A phenylalanine on a target helix lies at the centre of this site, touched by all three helices of the starting 71-residue minibinder. The target is a core-binding (CB) domain-containing protein from Eubacteriales. All structures and outcomes here are computed predictions, plausible but unverified by measurement.

Target: MKKRSCRRTGFEQEQHDRAIRVRKMTDAQLCAYLDELEARNQPIVISQDELEKVINGFIDSLATRSDTGLRVSDATIRKIRAMAVENGYLRPTGGGEA

Starting binder: MSLREMERIIRNFGRGFGEIMADEIREGLTPEEVDEIAASAARTMPPFLARAFMEEVREFLRELEERLRNS

Backbone model:
Amino acid sequence: MKKRSCRRTGFEQEQHDRAIRVRKMTDAQLCAYLDELEARNQPIVISQDELEKVINGFIDSLATRSDTGLRVSDATIRKIRAMAVENGYLRPTGGGEA
Amino acid sequence: MSLREMERIIRNFGRGFGEIMADEIREGLTPEEVDEIAASAARTMPPFLARAFMEEVREFLRELEERLRNS
Repeated sequence: MKKRSCRRTGFEQEQHDRAIRVRKMTDAQLCAYLDELEARNQPIVISQDELEKVINGFIDSLATRSDTGLRVSDATIRKIRAMAVENGYLRPTGGGEA
Repeated sequence: MSLREMERIIRNFGRGFGEIMADEIREGLTPEEVDEIAASAARTMPPFLARAFMEEVREFLRELEERLRNS
């Protein structure tokens, strides 16, 4: 098997193949790879707003009709939201004054 | 914050969620139903956070089932 050296070197072909493998990753594979990079303490900065968006999205999904047909009571949702505020994951509601 | 800090917070949120849902289990939900509720809602999260969240919830549910069996 012969490669055309004038088009790509062996190093360049290996880089290209590696890039293609990354692009073909499923979401789960990509997330596992990103978790490894994060574990290396890379300087990725996430704001409090992004954290709250994730948590509020989860809680709002609980309050909306689930595709499973199972439903969480409003009282339980209030407990979950209160737990998040108590632990500092969410800021208190914007109705409060600073 | 770093992604590692965000993951840690999401795991702590999952533990707190599990503790609250333990009361729902005592009132009639099964641990399987709690897992389904959690997994459905976690689909709104980025996959790496959803995985961390669900790992913590499932670990908690396993621990809870052991305690209920022994009590």

That residue is target Phe58. Mutations are always in the binder, and each candidate is built from and compared with the working design, the best so far.

## Candidate 1

Isoleucine goes in place of Phe17, lysine in place of Glu33 and glutamine in place of Ala41. Together, the originals touch target Phe58, Leu62, Leu70 and Ile80. Predicted affinity is severely compromised. No reliable pose emerges, so contacts cannot explain the loss, and the starting design stays.

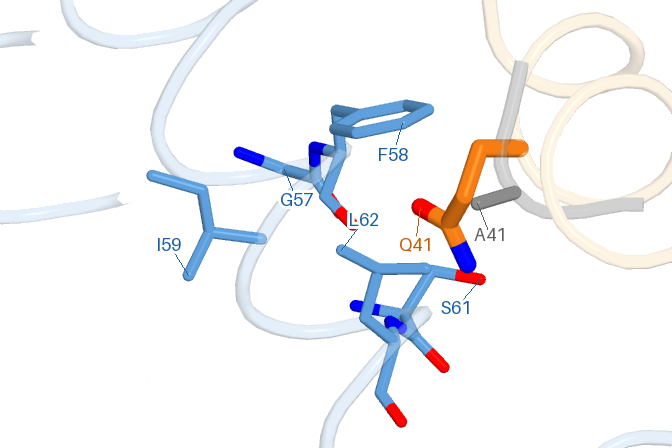
Glutamine in place of Ala41, overlaid on the earlier pose near target Phe58 and Leu62, with the old side chain gray, the new orange and target residues blue. In every panel, a dashed line is a polar contact in that particular model; some don't hold up in repeat predictions, and the text doesn't count them.

## Candidate 2

Methionine goes in place of Leu3, leucine in place of Glu33 and glycine in place of Ala41, changing residues that touch target Ile44, Ile46, Leu70, Phe58 and Leu62. The modelled interaction is about as strong as before, and nothing is kept. Met3 and Leu33 preserve their contacts, perhaps enough to tolerate Gly41 only grazing the target.

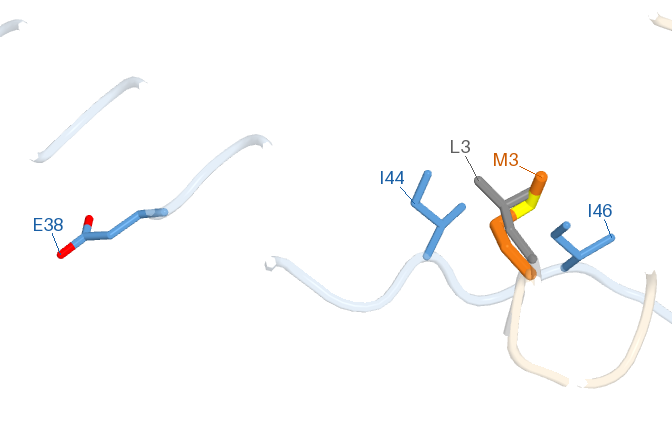
Methionine in place of Leu3, near target Ile44 and Ile46.

## Candidate 3

Tyrosine goes in place of both Leu3, which meets target Ile44 and Ile46, and Phe17, which meets target Phe58 and Ile80. Predicted affinity holds roughly steady. Tyr17 adds target Leu62, while Tyr3 trades target Ile44 for Ala39 and Arg40. Both positions seem to accommodate the ring, but neither mutation is kept.

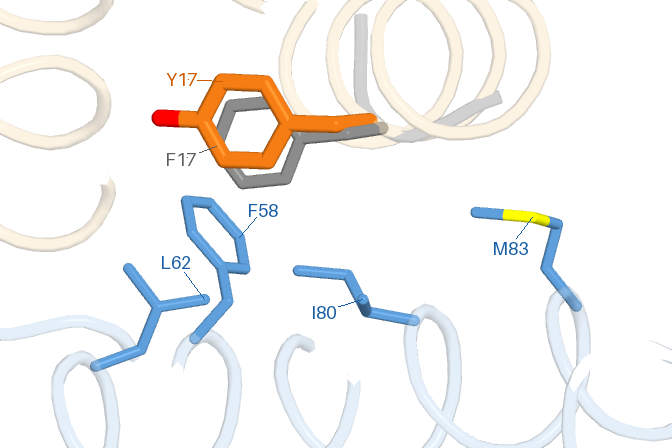
Tyrosine in place of Phe17, near target Phe58, Leu62 and Ile80.

## Candidate 4

Glutamate goes in place of Arg4, which grazes target Glu38, and phenylalanine in place of Ser40, which brushes target Ser61, Ser66 and Asp67. The variant is expected to bind about as readily as the working design, which stays. Phe40 rests against target Ser66 and Asp67, polar partners that probably offer a hydrophobic ring little.

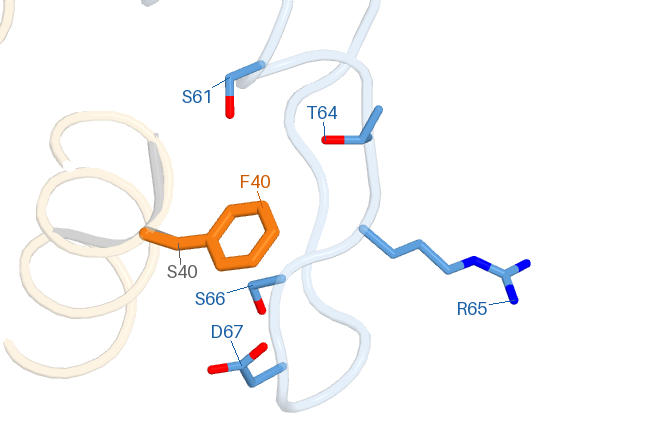
Phenylalanine in place of Ser40, near target Ser66 and Asp67, with the old binder overlaid.

## Candidate 5

Histidine goes in place of Leu3, which lies against target Ile44 and Ile46, and leucine in place of Pro46, which skims target Val54. The prediction is a poorer binder. The pose shifts, neither new residue holds a contact, and binder Met6 and Leu49 leave target Val54. Disturbed hydrophobic packing is the likely cost, and both mutations are dropped.

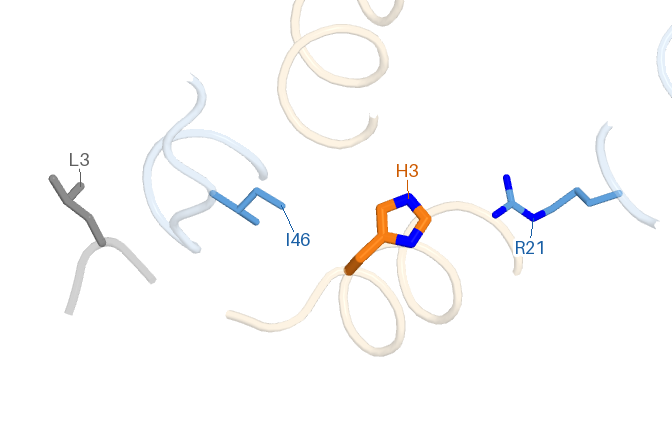
Histidine in place of Leu3, with target Arg21 and Ile46 and the old binder overlaid.

## Candidate 6

Phenylalanine goes in place of Met6, valine in place of Ile20 and histidine in place of Ala41. Met6 touches target Ile46, Leu51 and Val54; Ile20 touches target Lys79, Ile80 and Met83; Ala41 touches target Phe58 and Leu62. Predicted affinity rises, and this becomes the working design.

Phe6 keeps the same partners, and Val20 loses target Met83. His41 retains the packing and hydrogen-bonds to the side chain and backbone of target Ser61, while binder Glu36 gains bonds to target Thr68. A polar ring plausibly suits this border between hydrophobic helix and polar loop, though its contribution is not isolated.

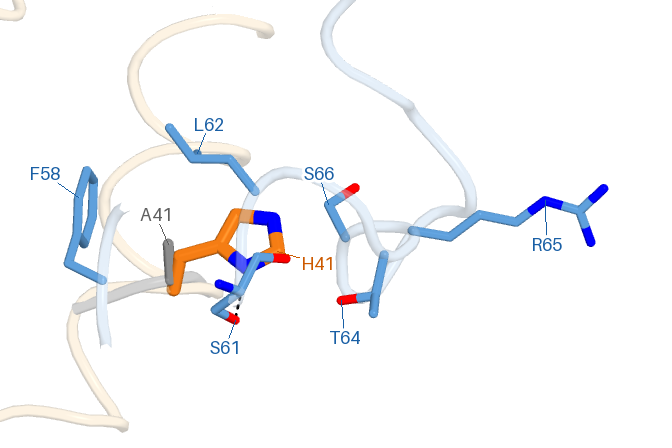
Histidine in place of Ala41, near target Phe58, Ser61 and Leu62.

## Candidate 7

Methionine goes in place of both Arg4 and Phe17, leucine in place of Phe6 and proline in place of Gly16. The phenylalanines cover hydrophobic target residues including Leu51 and Phe58, Gly16 grazes target Met83, and Arg4 has no stable partner. Computed affinity is badly compromised, and nothing is kept. No dependable pose forms, possibly because proline, lacking a backbone hydrogen-bond donor, disrupts the middle of the first helix.

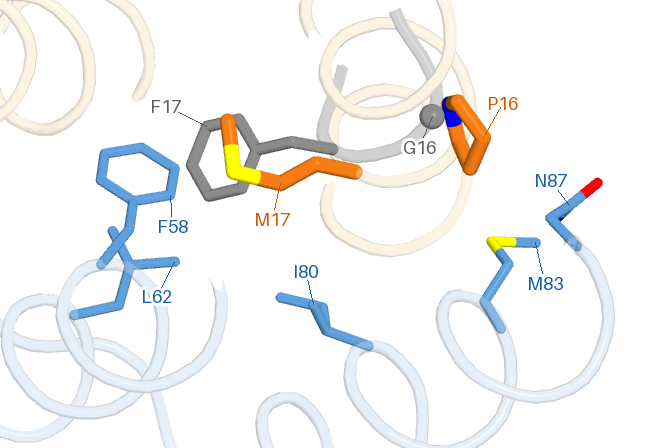
Methionine in place of Phe17 and proline in place of Gly16, near target Phe58, Ile80 and Met83.

## Candidate 8

Asparagine goes in place of Glu36, tyrosine in place of His41 and methionine in place of Phe53. Glu36 hydrogen-bonds to target Ser66, Asp67 and Thr68, and both rings touch target Phe58. The modelled interaction is much weaker, so the set is dropped. Tyr41 and Met53 still reach target Phe58, and Tyr41 bonds to the target backbone. However, Asn36 loses the loop and binder Ser40 loosens from it, which may outweigh those contacts.

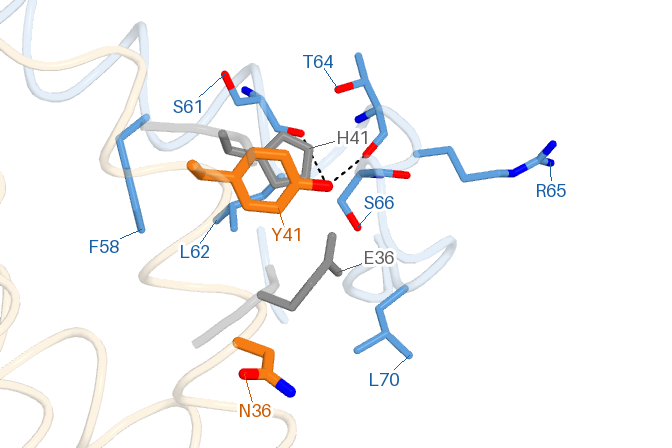
Tyrosine in place of His41 and asparagine in place of Glu36, near target Phe58, Ser61 and Ser66.

## Candidate 9

Tryptophan goes in place of both Gly16 and Met45, and serine in place of Thr44. Gly16 skims target Met83, Thr44 meets target Gly57, and Met45 covers target Val54 and Phe58. Predicted affinity declines, and the working design stays. Both tryptophans find contacts, but Ser44 disengages, binder Phe13 loses target Tyr89 and binder Leu49 loses target Val54. The added bulk may displace existing packing.

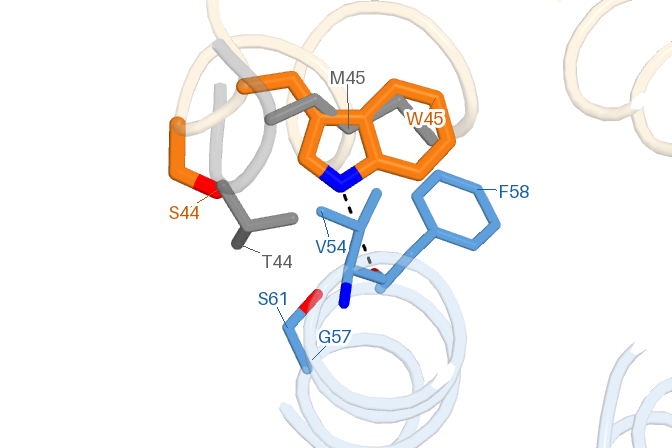
Tryptophan in place of Met45 and serine in place of Thr44, near target Val54, Gly57 and Phe58.

## Candidate 10

Threonine goes in place of Ile9, which touches target Leu51 and Tyr89, and glycine in place of Glu56, which has no lasting contact. The variant is expected to bind more readily, and both mutations carry forward. Thr9 keeps the same partners and Gly56 has none, so the benefit may be indirect. Binder Val20 and Met21 gain target Met83 and Val72 respectively, and binder Asp23 forms a salt bridge with target Lys79, although binder Phe6 loses target Val54.

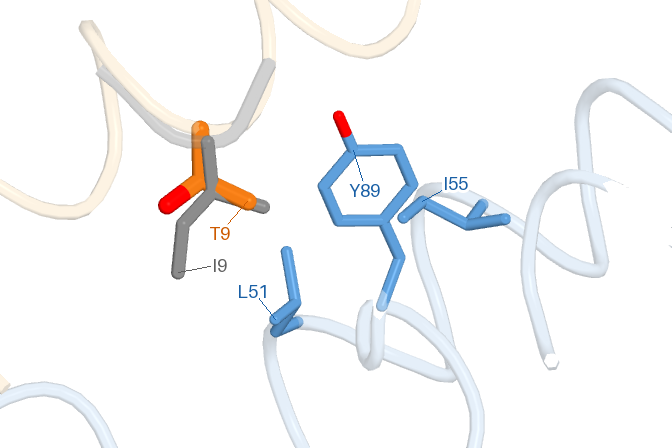
Threonine in place of Ile9, near target Leu51, Ile55 and Tyr89.

## Candidate 11

Isoleucine goes in place of both Thr9 and Val20, glutamate in place of Asp23 and glycine in place of His41. Their respective target partners include Tyr89, Ile80, Lys79 and Ser61. A far poorer binder is predicted, and the set is dropped. The first three positions keep their partners, but Gly41 hardly reaches the target and binder Glu36 loses its bond to target Ser66. Removing histidine's packing and hydrogen bonds is the likeliest cause.

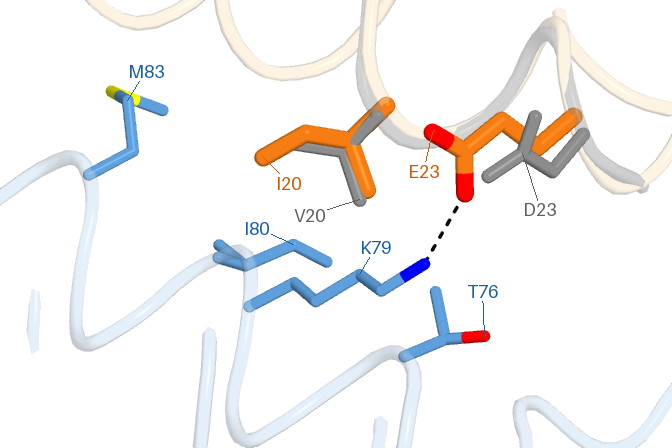
Isoleucine in place of Val20 and glutamate in place of Asp23, near target Lys79 and Met83, with the old binder overlaid.

## Candidate 12

Isoleucine goes in place of Met1 and valine in place of Ser2. Met1 touches target Ile46 and Leu51 and bonds backbone to backbone with the former, while Ser2 only brushes the target. Predicted affinity sinks far below that of the working design, which stays. Neither new residue holds a contact. Adjacent beta-branched side chains may disfavor the shape that anchors this end.

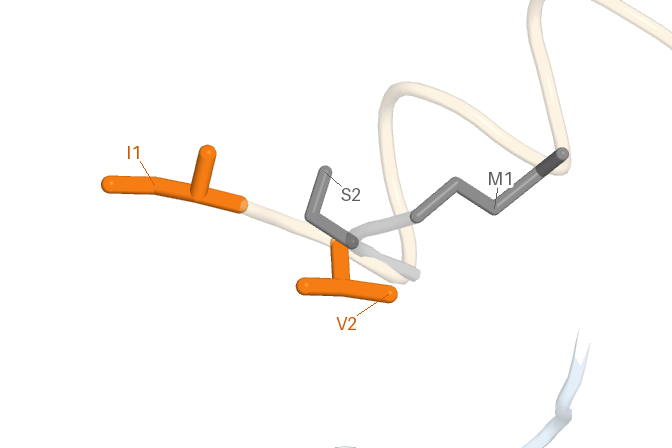
Isoleucine in place of Met1 and valine in place of Ser2, with the old binder overlaid and no target residue near enough to draw.

## Candidate 13

This candidate has isoleucine in place of Thr9, proline in place of Glu24, glycine in place of Ala38 and serine in place of His41. Their respective target partners include Tyr89, Thr76, Phe58 (faintly) and Ser61. Computed affinity is compromised, and nothing is kept. Ser41 bonds to the side chain of target Ser61 but not its backbone, and Pro24 loses the bond to target Thr76. A thinner polar network may contribute.

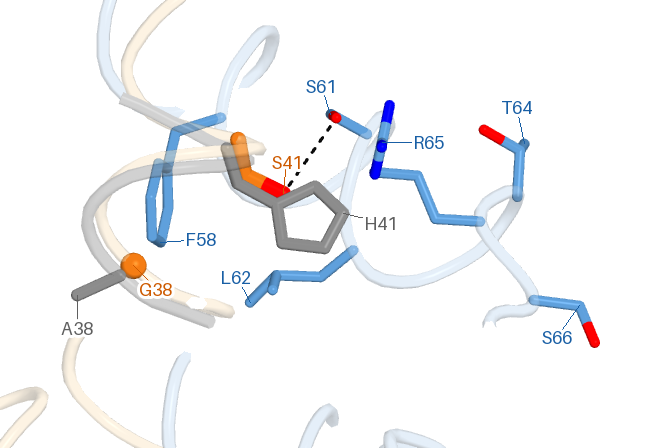
Serine in place of His41 and glycine in place of Ala38, near target Phe58, Ser61 and Leu62.

## Candidate 14

This candidate has proline in place of Glu24, valine in place of Ile25, alanine in place of Glu27 and isoleucine in place of Pro31. Only Glu24 has a steady partner, hydrogen-bonding to target Thr76. The modelled interaction is stronger, and all four mutations carry forward. Pro24 merely grazes that threonine and the others stay clear, so contacts do not explain the gain. Proline is apparently tolerated this late in the first helix.

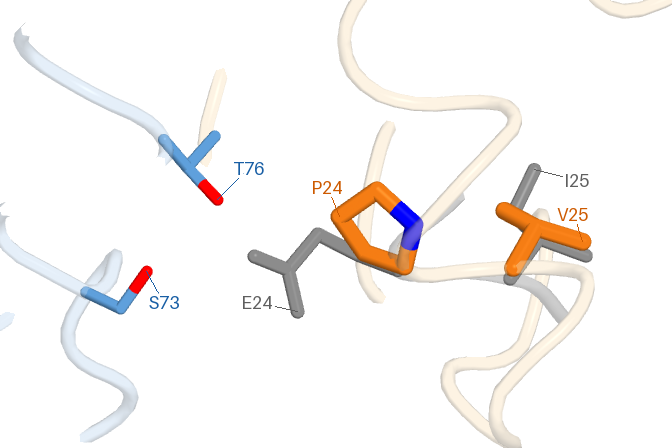
Proline in place of Glu24 and valine in place of Ile25, near target Ser73 and Thr76.

## Candidate 15

Valine goes in place of Phe17, histidine in place of Glu36, threonine in place of Ala42 and leucine in place of Phe53. Glu36 grips the target loop, and the others border target Phe58. Predicted affinity declines, so the set is dropped. Val17 loses target Leu62 and His36 holds only target Thr68, suggesting costs in both packing and hydrogen bonding.

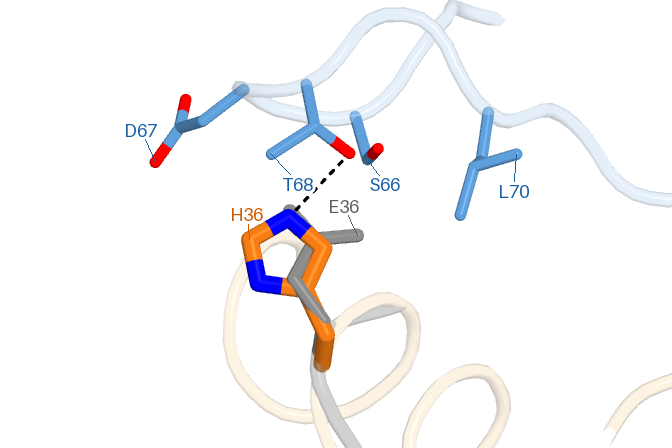
Histidine in place of Glu36, near target Ser66, Asp67 and Thr68.

## Candidate 16

Glutamate goes in place of Ala42, which skims target Phe58, and arginine in place of Met45, which covers target Val54 and Phe58. The variant is expected to bind less readily and is not kept. Both new residues touch target Phe58, and Arg45 trades target Val54 for Gly57. Moving charges out of water onto this hydrophobic surface is probably costly.

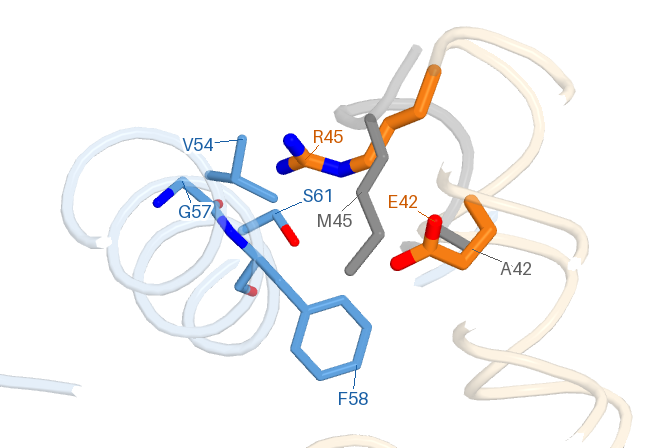
Arginine in place of Met45 and glutamate in place of Ala42, near target Val54, Gly57 and Phe58.

## What the target wants

Candidate 14 is the best overall, predicted to bind far better than the start. It combines the mutations of candidates 6, 10 and 14.

Final binder: MSLREFERTIRNFGRGFGEVMADPVRAGLTIEEVDEIAASHARTMPPFLARAFMEGVREFLRELEERLRNS

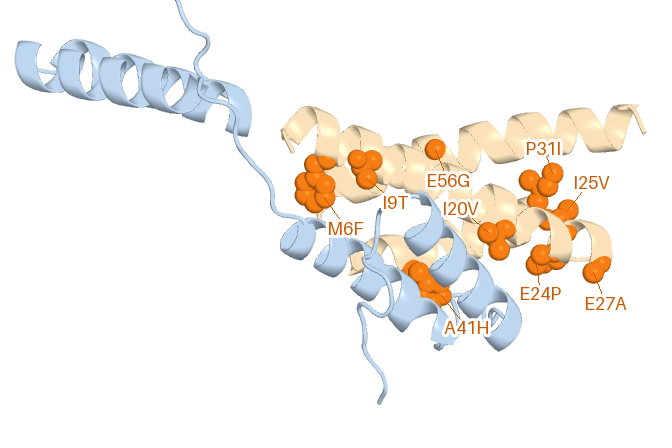
The final complex, with the target pale blue, the binder pale orange and side chains that differ from the start as orange spheres.

The predictions favor hydrophobic cover for target Phe58, supplied by binder Phe13, Phe17, Met45 and Phe53. Binder Phe6 and Val20 extend that cover to target Leu51 and Ile80 respectively. At the binder's amino terminus, Met1 and Leu3 lie against target Ile46, with Met1 adding a backbone hydrogen bond.

At the polar edge, the predictions favor side chains that can both reach and hydrogen-bond: binder His41 for target Ser61, and binder Glu36 and Ser40 for the target loop from Ser66 to Thr68. Binder Arg43 adds a salt bridge to target Asp67.

They argue against shrinking binder His41, replacing Glu36, putting proline midway along the first helix, placing tryptophan or charge at position 45, and beta-branching the first two residues. Every candidate combines mutations, so each of these preferences remains an inference.